User: How can a small helical protein grip a surface where exposed leucines lie among polar and positively charged side chains? The target is a bacterial PTS sugar transporter subunit IIA, and the binder is a 67-residue minibinder.

Target: MTSTELASYLKETQFIADLKSDTKNAVIEELLQPLVDAHLVKSKHLVLMTLKQRETLGSTGIGSHVAIPHCRTLSVSEIHIVAGLSRNGIDFDGIDGKKVQLFFLILAPPQEETNRYLPILGKICELAREKKLREQMIKAQDLNEFIRIIQKGK

Starting binder: MLTDEEKQEFYNELEDLAEKKFAKKFKGPFEFLEIADKLSEEFLKVNDKEEYKKIKEKKIKEFEKLN

This is the structural model for those sequences.
């Protein structure tokens, strides 16, 4: 999977430049809300329960100020990604104890013909490991800038 | 009638089991999800509650035999 293919999942309403939430559960709901508002999610409650249950197994805060809350759910018919930024960081129980500033929410149906869920998760982690790209993504002011930064990856 | 909530709950259960048993056995942090995905194929297509109960029992037994 390429960075350009990953960037193609981000539509205008699926980027939140300034997350307002202060807690793990609140930020997950804030990230999900654009998909709910766009009628892309069948049951908001079921998705929230599933995401919260996934977090109890082990935080999706993967270190270096990045979190990737994710799940497979029957409430979506295709893969959706929402990116969100917090300038001051949010306590997300990250594995390195640092506050999280860059969020990717990933929802996938349980059966998908393109088999993109695991490649997407892997690609986001790959981009997040690149310190310069990560720092640039955290500072992005809008979707167009965010997409240009992602596309600098491979 | 079988609901999306019932199917989601069992899928989530299989994901939890796969993570606990296999996450440390794989090189990648997400590869255990393939086990849950594979086990879920059959029951996601079922709408009959009695058939679903049999498939759940079958899939739990299949999971228990994996190494």
């Amino acid at each position: 999977m390429t960075s350009t293919e990953l960037a193609s999942y981000l539509k205008e309403t699926q980027f939140i430049a300034d997350l307002k939430s202060d807690t793990k559960n609140a930020v997950i709901e804030e990230l999900l809300q654009p998909l709910v508002d766009a009628h892309l999610v069948k049951s908001k409650h079921l998705v929230l329960m599933t995401l919260k249950q996934r977090e109890t197994l082990g935080s999706t805060g993967i270190g270096s100020h990045v979190a990737i809350p994710h799940c497979r759910t029957l409430s979506v018919s295709e893969i959706h990604i929402v990116a969100g930024l917090s300038r001051n960081g949010i306590d997300f129980d990250g594995i390195d104890g640092k506050k999280v500033q860059l969020f990717f929410l990933i929802l996938a149906p349980p059966q998908e013909e393109t088999n993109r869920y695991l490649p997407i998760l892997g690609k986001i982690c790959e981009l997040a490991r690149e310190k310069k790209l990560r720092e640039q993504m955290i500072k992005a002011q809008d979707l167009n800038e965010f997409i240009r930064i992602i596309q600098k990856g491979k | 009638m079988l609901t999306d909530e019932e199917k989601q709950e069992f899928y989530n259960e299989l994901e939890d089991l796969a993570e606990k048993k296999f996450a440390k056995k794989f090189k990648g942090p997400f590869e255990f999800l393939e086990i849950a995905d594979k086990l879920s194929e059959e029951f996601l297509k079922v709408n009959d509650k009695e058939e679903y109960k049999k498939i759940k029992e079958k899939k739990i037994k299949e999971f228990e035999k994996l190494n």

Model: It has to cover greasy patches while finding partners for the polar groups it takes out of water. Every structure and outcome here is computed, not measured. Each mutant is compared with the parent, the best design so far.

User: In the binder's first helix, Gln8 touches target Leu46 and hydrogen-bonds to Thr73 and the Arg72 and Leu74 backbone. Binder Asn12 bonds to target Thr50. How does p.Gln8Glu with p.Asn12Ser stack up?

Model: Far behind the parent in predicted binding. No reliable pose emerges. Disrupted hydrogen bonding is plausible, but neither substitution can be singled out.

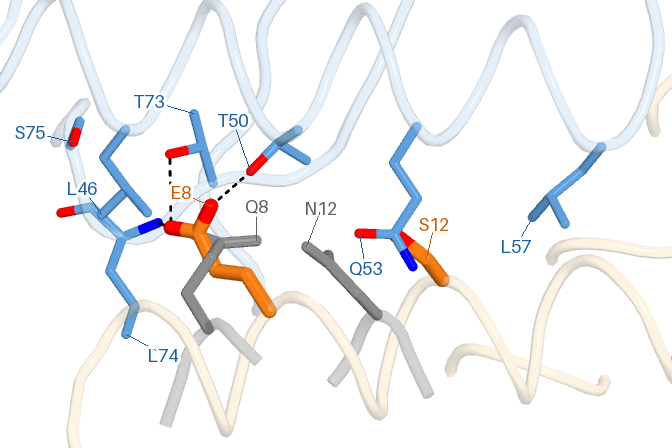
The p.Gln8Glu and p.Asn12Ser sites near target Leu46, Thr50, Thr73 and Leu74, with old side chains gray, new ones orange and target residues blue. The close-ups each come from a single predicted structure, whose polar contacts are dashed; the text goes by what most predictions agree on, which may be fewer bonds.

User: Binder Glu19, further along that helix, rests on target Leu57. Imagine p.Glu19Tyr: how would affinity compare?

Model: Predicted affinity is higher, so this becomes the parent. Tyr19 lies against Leu57 and hydrogen-bonds to its backbone. A ring probably covers that leucine better than a carboxylate does.

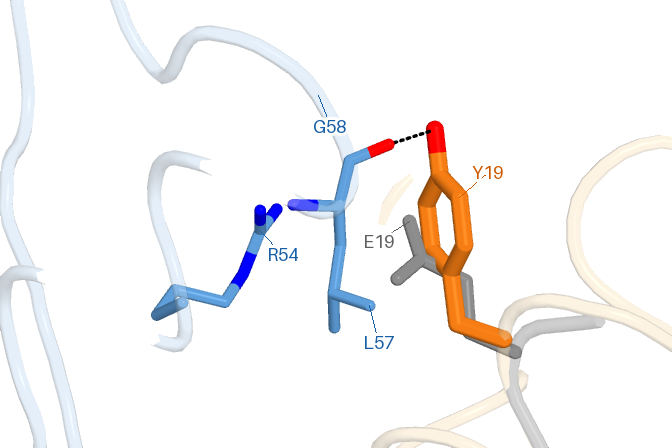
Binder p.Glu19Tyr beside target Arg54, Leu57 and Gly58.

User: Binder Tyr11 leans on target Arg72, while Gly28, in a loop, has no lasting contact. Should p.Tyr11Leu with p.Gly28Asp go into affinity maturation?

Model: Yes, the pair is predicted to boost binding, and both carry forward. Leu11 reaches target Pro110 as well as Arg72, Asp28 makes no lasting contact, and Tyr19 loses its backbone bond. Added nonpolar packing may help, but the substitutions' effects can't be separated.

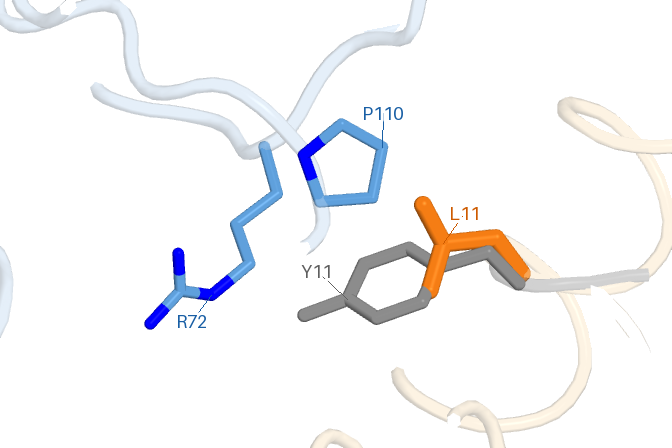
Binder p.Tyr11Leu beside target Arg72 and Pro110.

User: With binder Leu11 against target Arg72 and Pro110, is p.Leu11Glu predicted to be the better binder?

Model: No, it is predicted to be far worse. Glu11 only grazes Arg72 and leaves Pro110. Despite the opposite charges, packing against the arginine seems to matter more here.

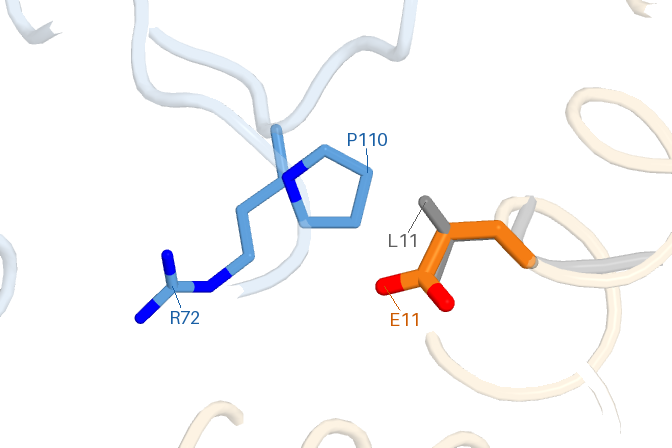
Binder p.Leu11Glu near target Arg72 and Pro110.

User: Binder Asn12 now hydrogen-bonds to target Thr50 and Gln53. Phe30, in the binder's second helix, sits against target Ile68, Leu121 and Cys125. After p.Asn12Met with p.Phe30Trp, does the binder attach better?

Model: No, it is expected to attach much less well. Met12 touches both partners without hydrogen bonds, while Trp30 additionally reaches target Ile62 and His70. Lost polar pairing or crowding by the larger ring could be responsible.

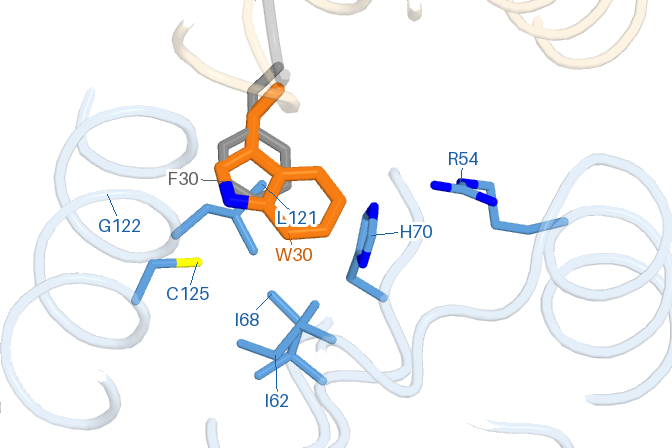
Binder p.Phe30Trp among target Ile62, Ile68, His70, Leu121 and Cys125.

User: Binder Asp16 touches target Leu57, and Phe30 has the same nonpolar neighbours. Where does p.Asp16Lys with p.Phe30Trp stand against the parent?

Model: Behind it, by prediction. Lys16 still touches Leu57, while Trp30 keeps Leu121 and Cys125 but loses Ile68. Tryptophan may fit poorly, though the charge reversal could also contribute.

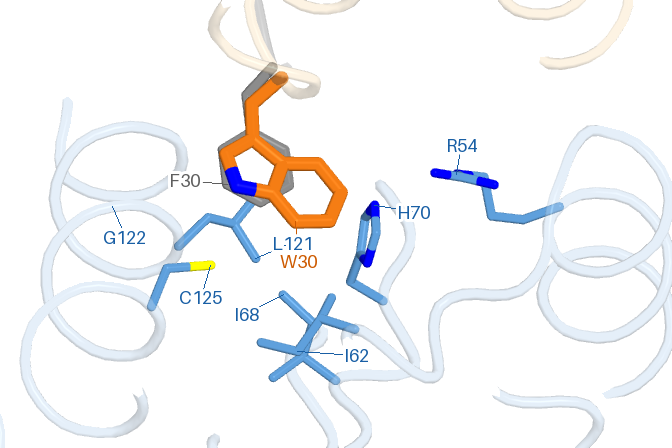
Binder p.Phe30Trp near target Ile68, Leu121 and Cys125.

User: Binder Gln8 still bonds to target Thr73 and the Arg72 and Leu74 backbone. Suppose only p.Gln8Glu is made: what happens to affinity?

Model: Computed affinity is much lower. Glu8 bonds to target Thr50, Thr73 and the Leu74 backbone, but loses the Arg72 backbone and Leu46. Glutamine's amide both donates and accepts hydrogen bonds, whereas a carboxylate only accepts, which probably suits this spot badly.

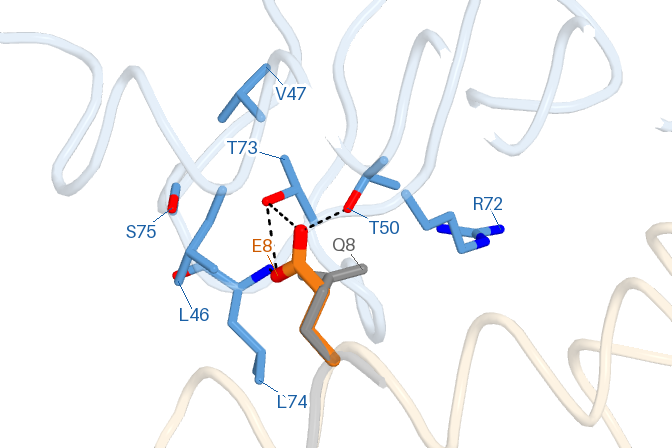
Binder p.Gln8Glu among target Leu46, Thr50, Arg72, Thr73 and Leu74.

User: Next door, binder Lys7 lies against target Leu74. Is p.Lys7Arg worth including in maturation?

Model: It is optional: predicted binding is about unchanged, and the parent keeps lysine. Arg7 also lies against Leu74, so either long side chain apparently serves.

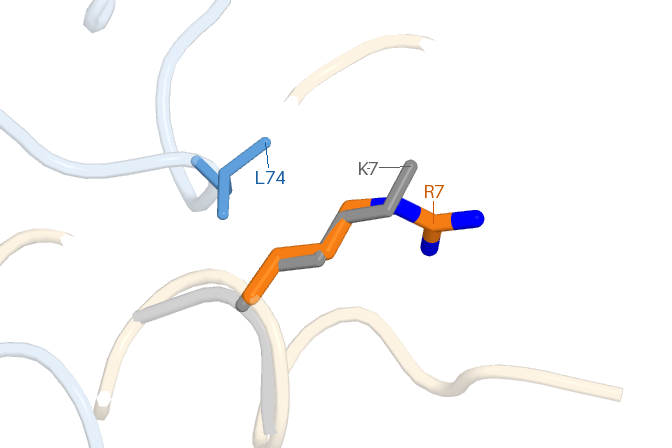
Binder p.Lys7Arg beside target Leu74.

User: Binder Leu11 contacts target Arg72 and Pro110, and Asn12 bonds to target Thr50 and Gln53. Does p.Leu11Tyr with p.Asn12Met make a better binder?

Model: No, a far worse one is predicted. Tyr11 keeps only Arg72, and Met12 again touches its neighbours without hydrogen bonding. Either loss could contribute.

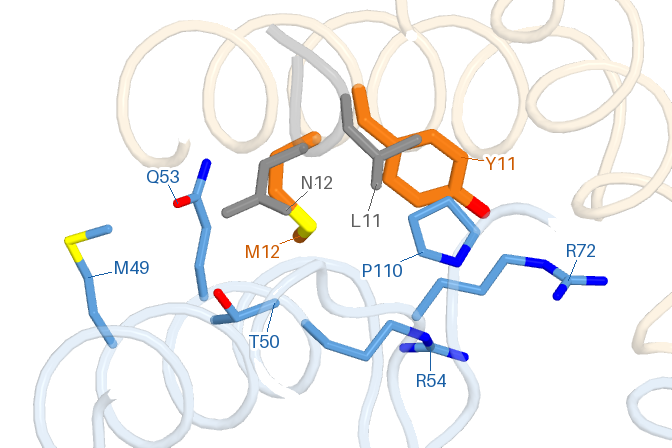
Binder p.Leu11Tyr and p.Asn12Met near target Thr50, Gln53, Arg72 and Pro110.

User: Binder Lys20, in the first helix, just brushes target Leu57. Does p.Lys20Tyr improve attachment?

Model: No, modelled attachment is much weaker. Tyr20 settles on Leu57, but binder Asp4 loses target Leu74, and binder Leu11 loses target Arg72. The new ring may shift the helix at the expense of contacts further along it.

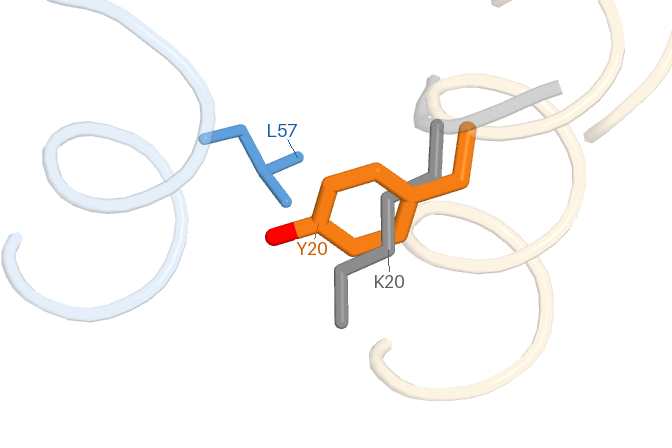
Binder p.Lys20Tyr beside target Leu57.

User: In the second helix, binder Asp37 forms a salt bridge with target Arg72. How does p.Asp37Trp compare with the parent?

Model: It falls behind in predicted binding. Trp37 lies on Arg72 and hydrogen-bonds to the target's Pro110 backbone, which apparently doesn't repay the lost charge pairing.

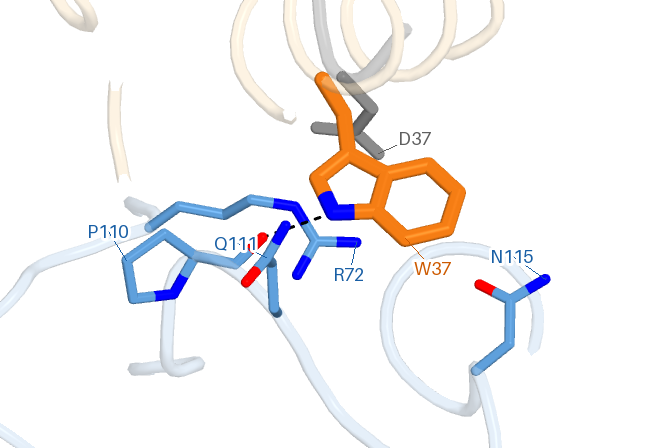
Binder p.Asp37Trp near target Arg72, Pro110 and Gln111.

User: Binder Lys7 touches target Leu74, and Asn12 bonds to target Thr50 and Gln53. Picture p.Lys7Arg with p.Asn12Met: where would affinity land?

Model: Far lower, in the prediction. Arg7 keeps Leu74, while Met12 again makes no hydrogen bonds. Since p.Lys7Arg alone is roughly neutral, methionine is the likely cause, as it covers polar groups without satisfying them.

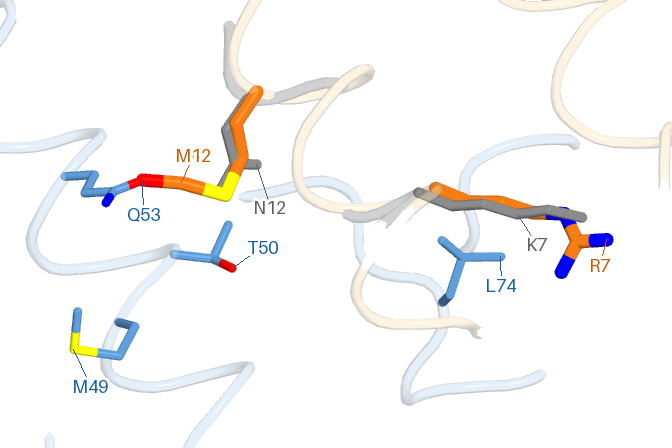
Binder p.Lys7Arg and p.Asn12Met near target Thr50, Gln53 and Leu74.

User: Binder Tyr19 rests on target Leu57. Does p.Tyr19Leu belong in the maturation round?

Model: No, it is predicted to undermine binding severely. No dependable pose emerges, so contacts can't explain it, but hydrophobicity alone seems insufficient here.

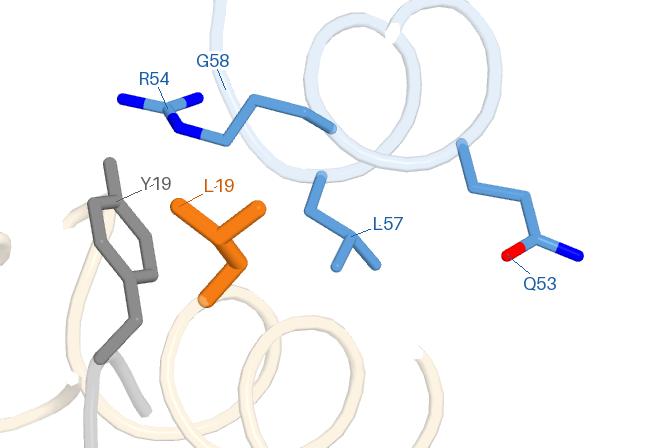
The binder's p.Tyr19Leu site near target Gln53, Arg54, Leu57 and Gly58.

User: Binder Gln8 bonds to target Thr73 and the neighbouring backbone, while Glu15, on the same helix, only grazes target Leu57 and Arg72. Is p.Gln8Ser with p.Glu15Gln expected to bind better?

Model: No, it is expected to bind far worse, and its placement is uncertain. Serine is probably too short for glutamine's network, though p.Glu15Gln may share the blame.

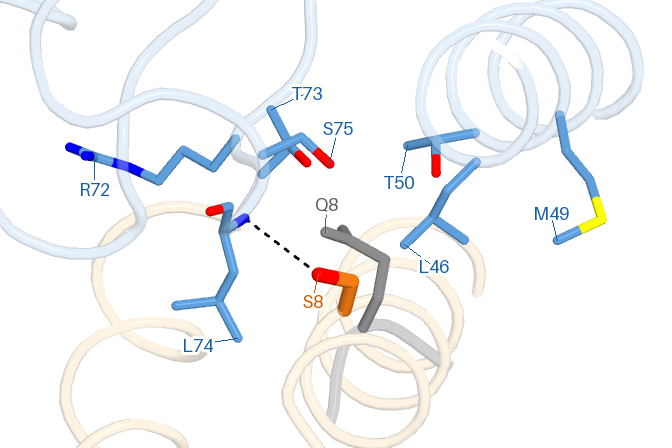
The binder's p.Gln8Ser site near target Leu46, Arg72, Thr73 and Leu74.

User: Back at binder Tyr19, against target Leu57, does p.Tyr19Val tighten the hold?

Model: No, the predicted hold is far weaker. Val19 still touches Leu57, but binder Asp4 and Leu11 slip off target Leu74 and Arg72, respectively. Given the glutamate and leucine results, tyrosine's reach and broad ring probably help seat the helix.

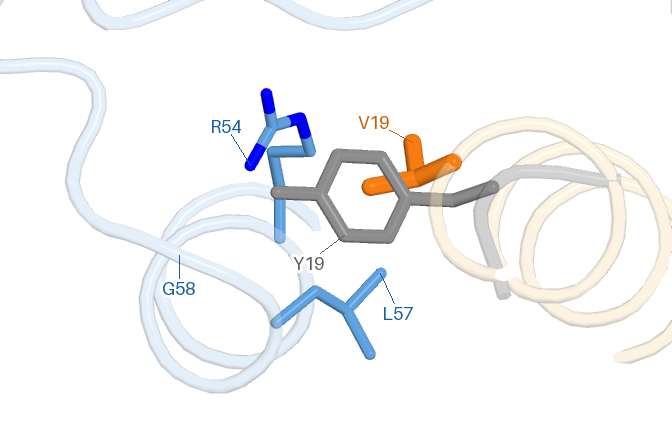
Binder p.Tyr19Val beside target Arg54, Leu57 and Gly58.

User: Binder Leu11 touches target Arg72 and Pro110, and Leu33, in the second helix, touches target Leu118. How does p.Leu11Arg with p.Leu33Ile measure up?

Model: It is ahead in predicted binding and becomes the parent. Ile33 adds target Tyr117 to Leu118, and binder Leu44 touches target Leu74. Arg11 lies against Arg72 despite their like charges. Arginines can stack, and binder Asp37 may soften the repulsion, but the gain can't be assigned to either substitution.

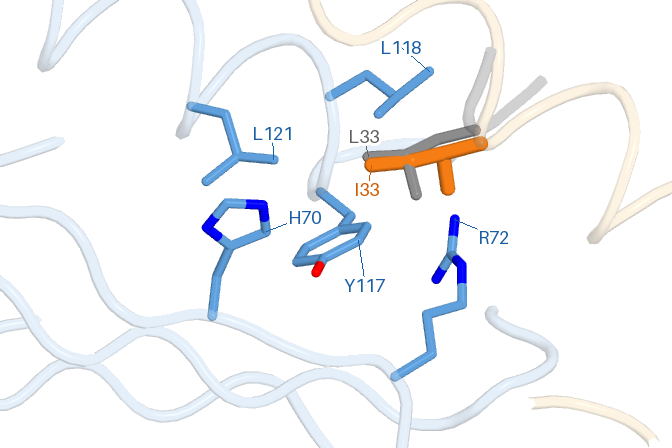
Binder p.Leu33Ile near target Tyr117, Leu118 and Leu121.

User: Binder Asp37 pairs with target Arg72, and Leu44, later in that helix, contacts target Leu74, Pro110 and Gln111. What affinity would p.Asp37Trp with p.Leu44Phe have?

Model: A much lower one is predicted, with no trustworthy pose. Tryptophan removes the salt bridge, as before, and phenylalanine may add crowding, though its share is unknown.

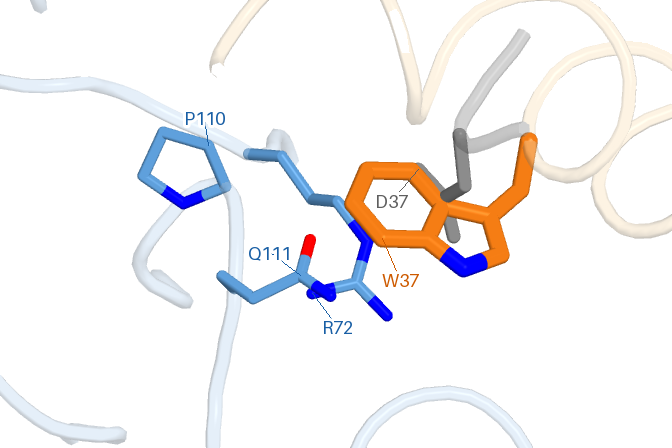
The binder's p.Asp37Trp site near target Arg72, Pro110 and Gln111.

User: Binder Asn12 bonds to target Thr50 and Gln53, and Leu44 meets target Leu74, Pro110 and Gln111. Should maturation include p.Asn12Gly with p.Leu44Ile?

Model: No, predicted binding drops sharply. Gly12 hardly reaches Gln53, binder Asp16 loses its bond to that residue, and Ile44 loses Leu74. Glycine may also loosen the helix, but either substitution could matter.

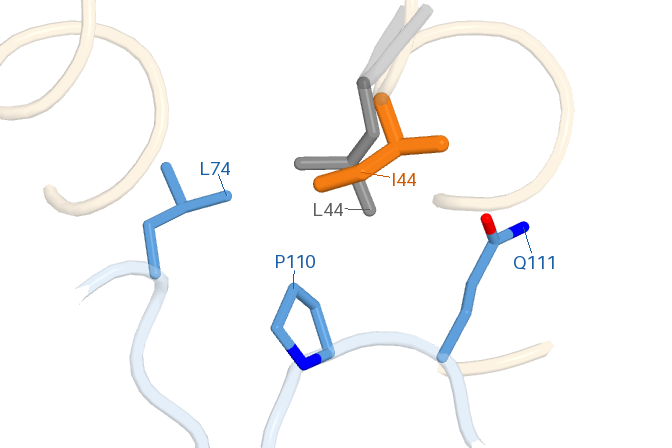
Binder p.Leu44Ile near target Leu74, Pro110 and Gln111.

User: Which design is best overall, and what does this target want?

Model: The best carries Arg11, Tyr19, Asp28 and Ile33. It has a confidently modelled interface and far better predicted binding than the start.

Final binder: MLTDEEKQEFRNELEDLAYKKFAKKFKDPFEFIEIADKLSEEFLKVNDKEEYKKIKEKKIKEFEKLN

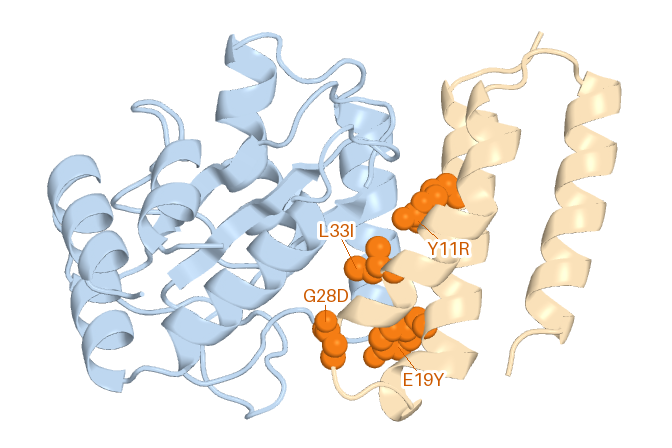
The final complex, with the target pale blue, the binder pale orange and side chains differing from the start as orange spheres.

On the binder's first helix, the predictions favor amides at Gln8, for target Thr73 and its neighbouring backbone, and at Asn12, for target Thr50 and Gln53. They favor tyrosine at 19 against target Leu57, and a side chain at 11 that packs on target Arg72, such as leucine or arginine. Position 7 accepts lysine or arginine.

On the second helix, they favor Asp37 paired with target Arg72. The best design also keeps nonpolar side chains: Phe30 against target Ile68, Leu121 and Cys125, Ile33 against target Tyr117 and Leu118, and Leu44 against target Leu74 and Pro110. Those preferences are less certain, since these positions change only alongside others.

The predictions argue against glutamate at binder positions 8 or 11, methionine at 12, leucine or valine at 19, tyrosine at 20 and tryptophan at 37, and more tentatively against tryptophan at 30. They disfavor trading a matched polar contact for extra bulk.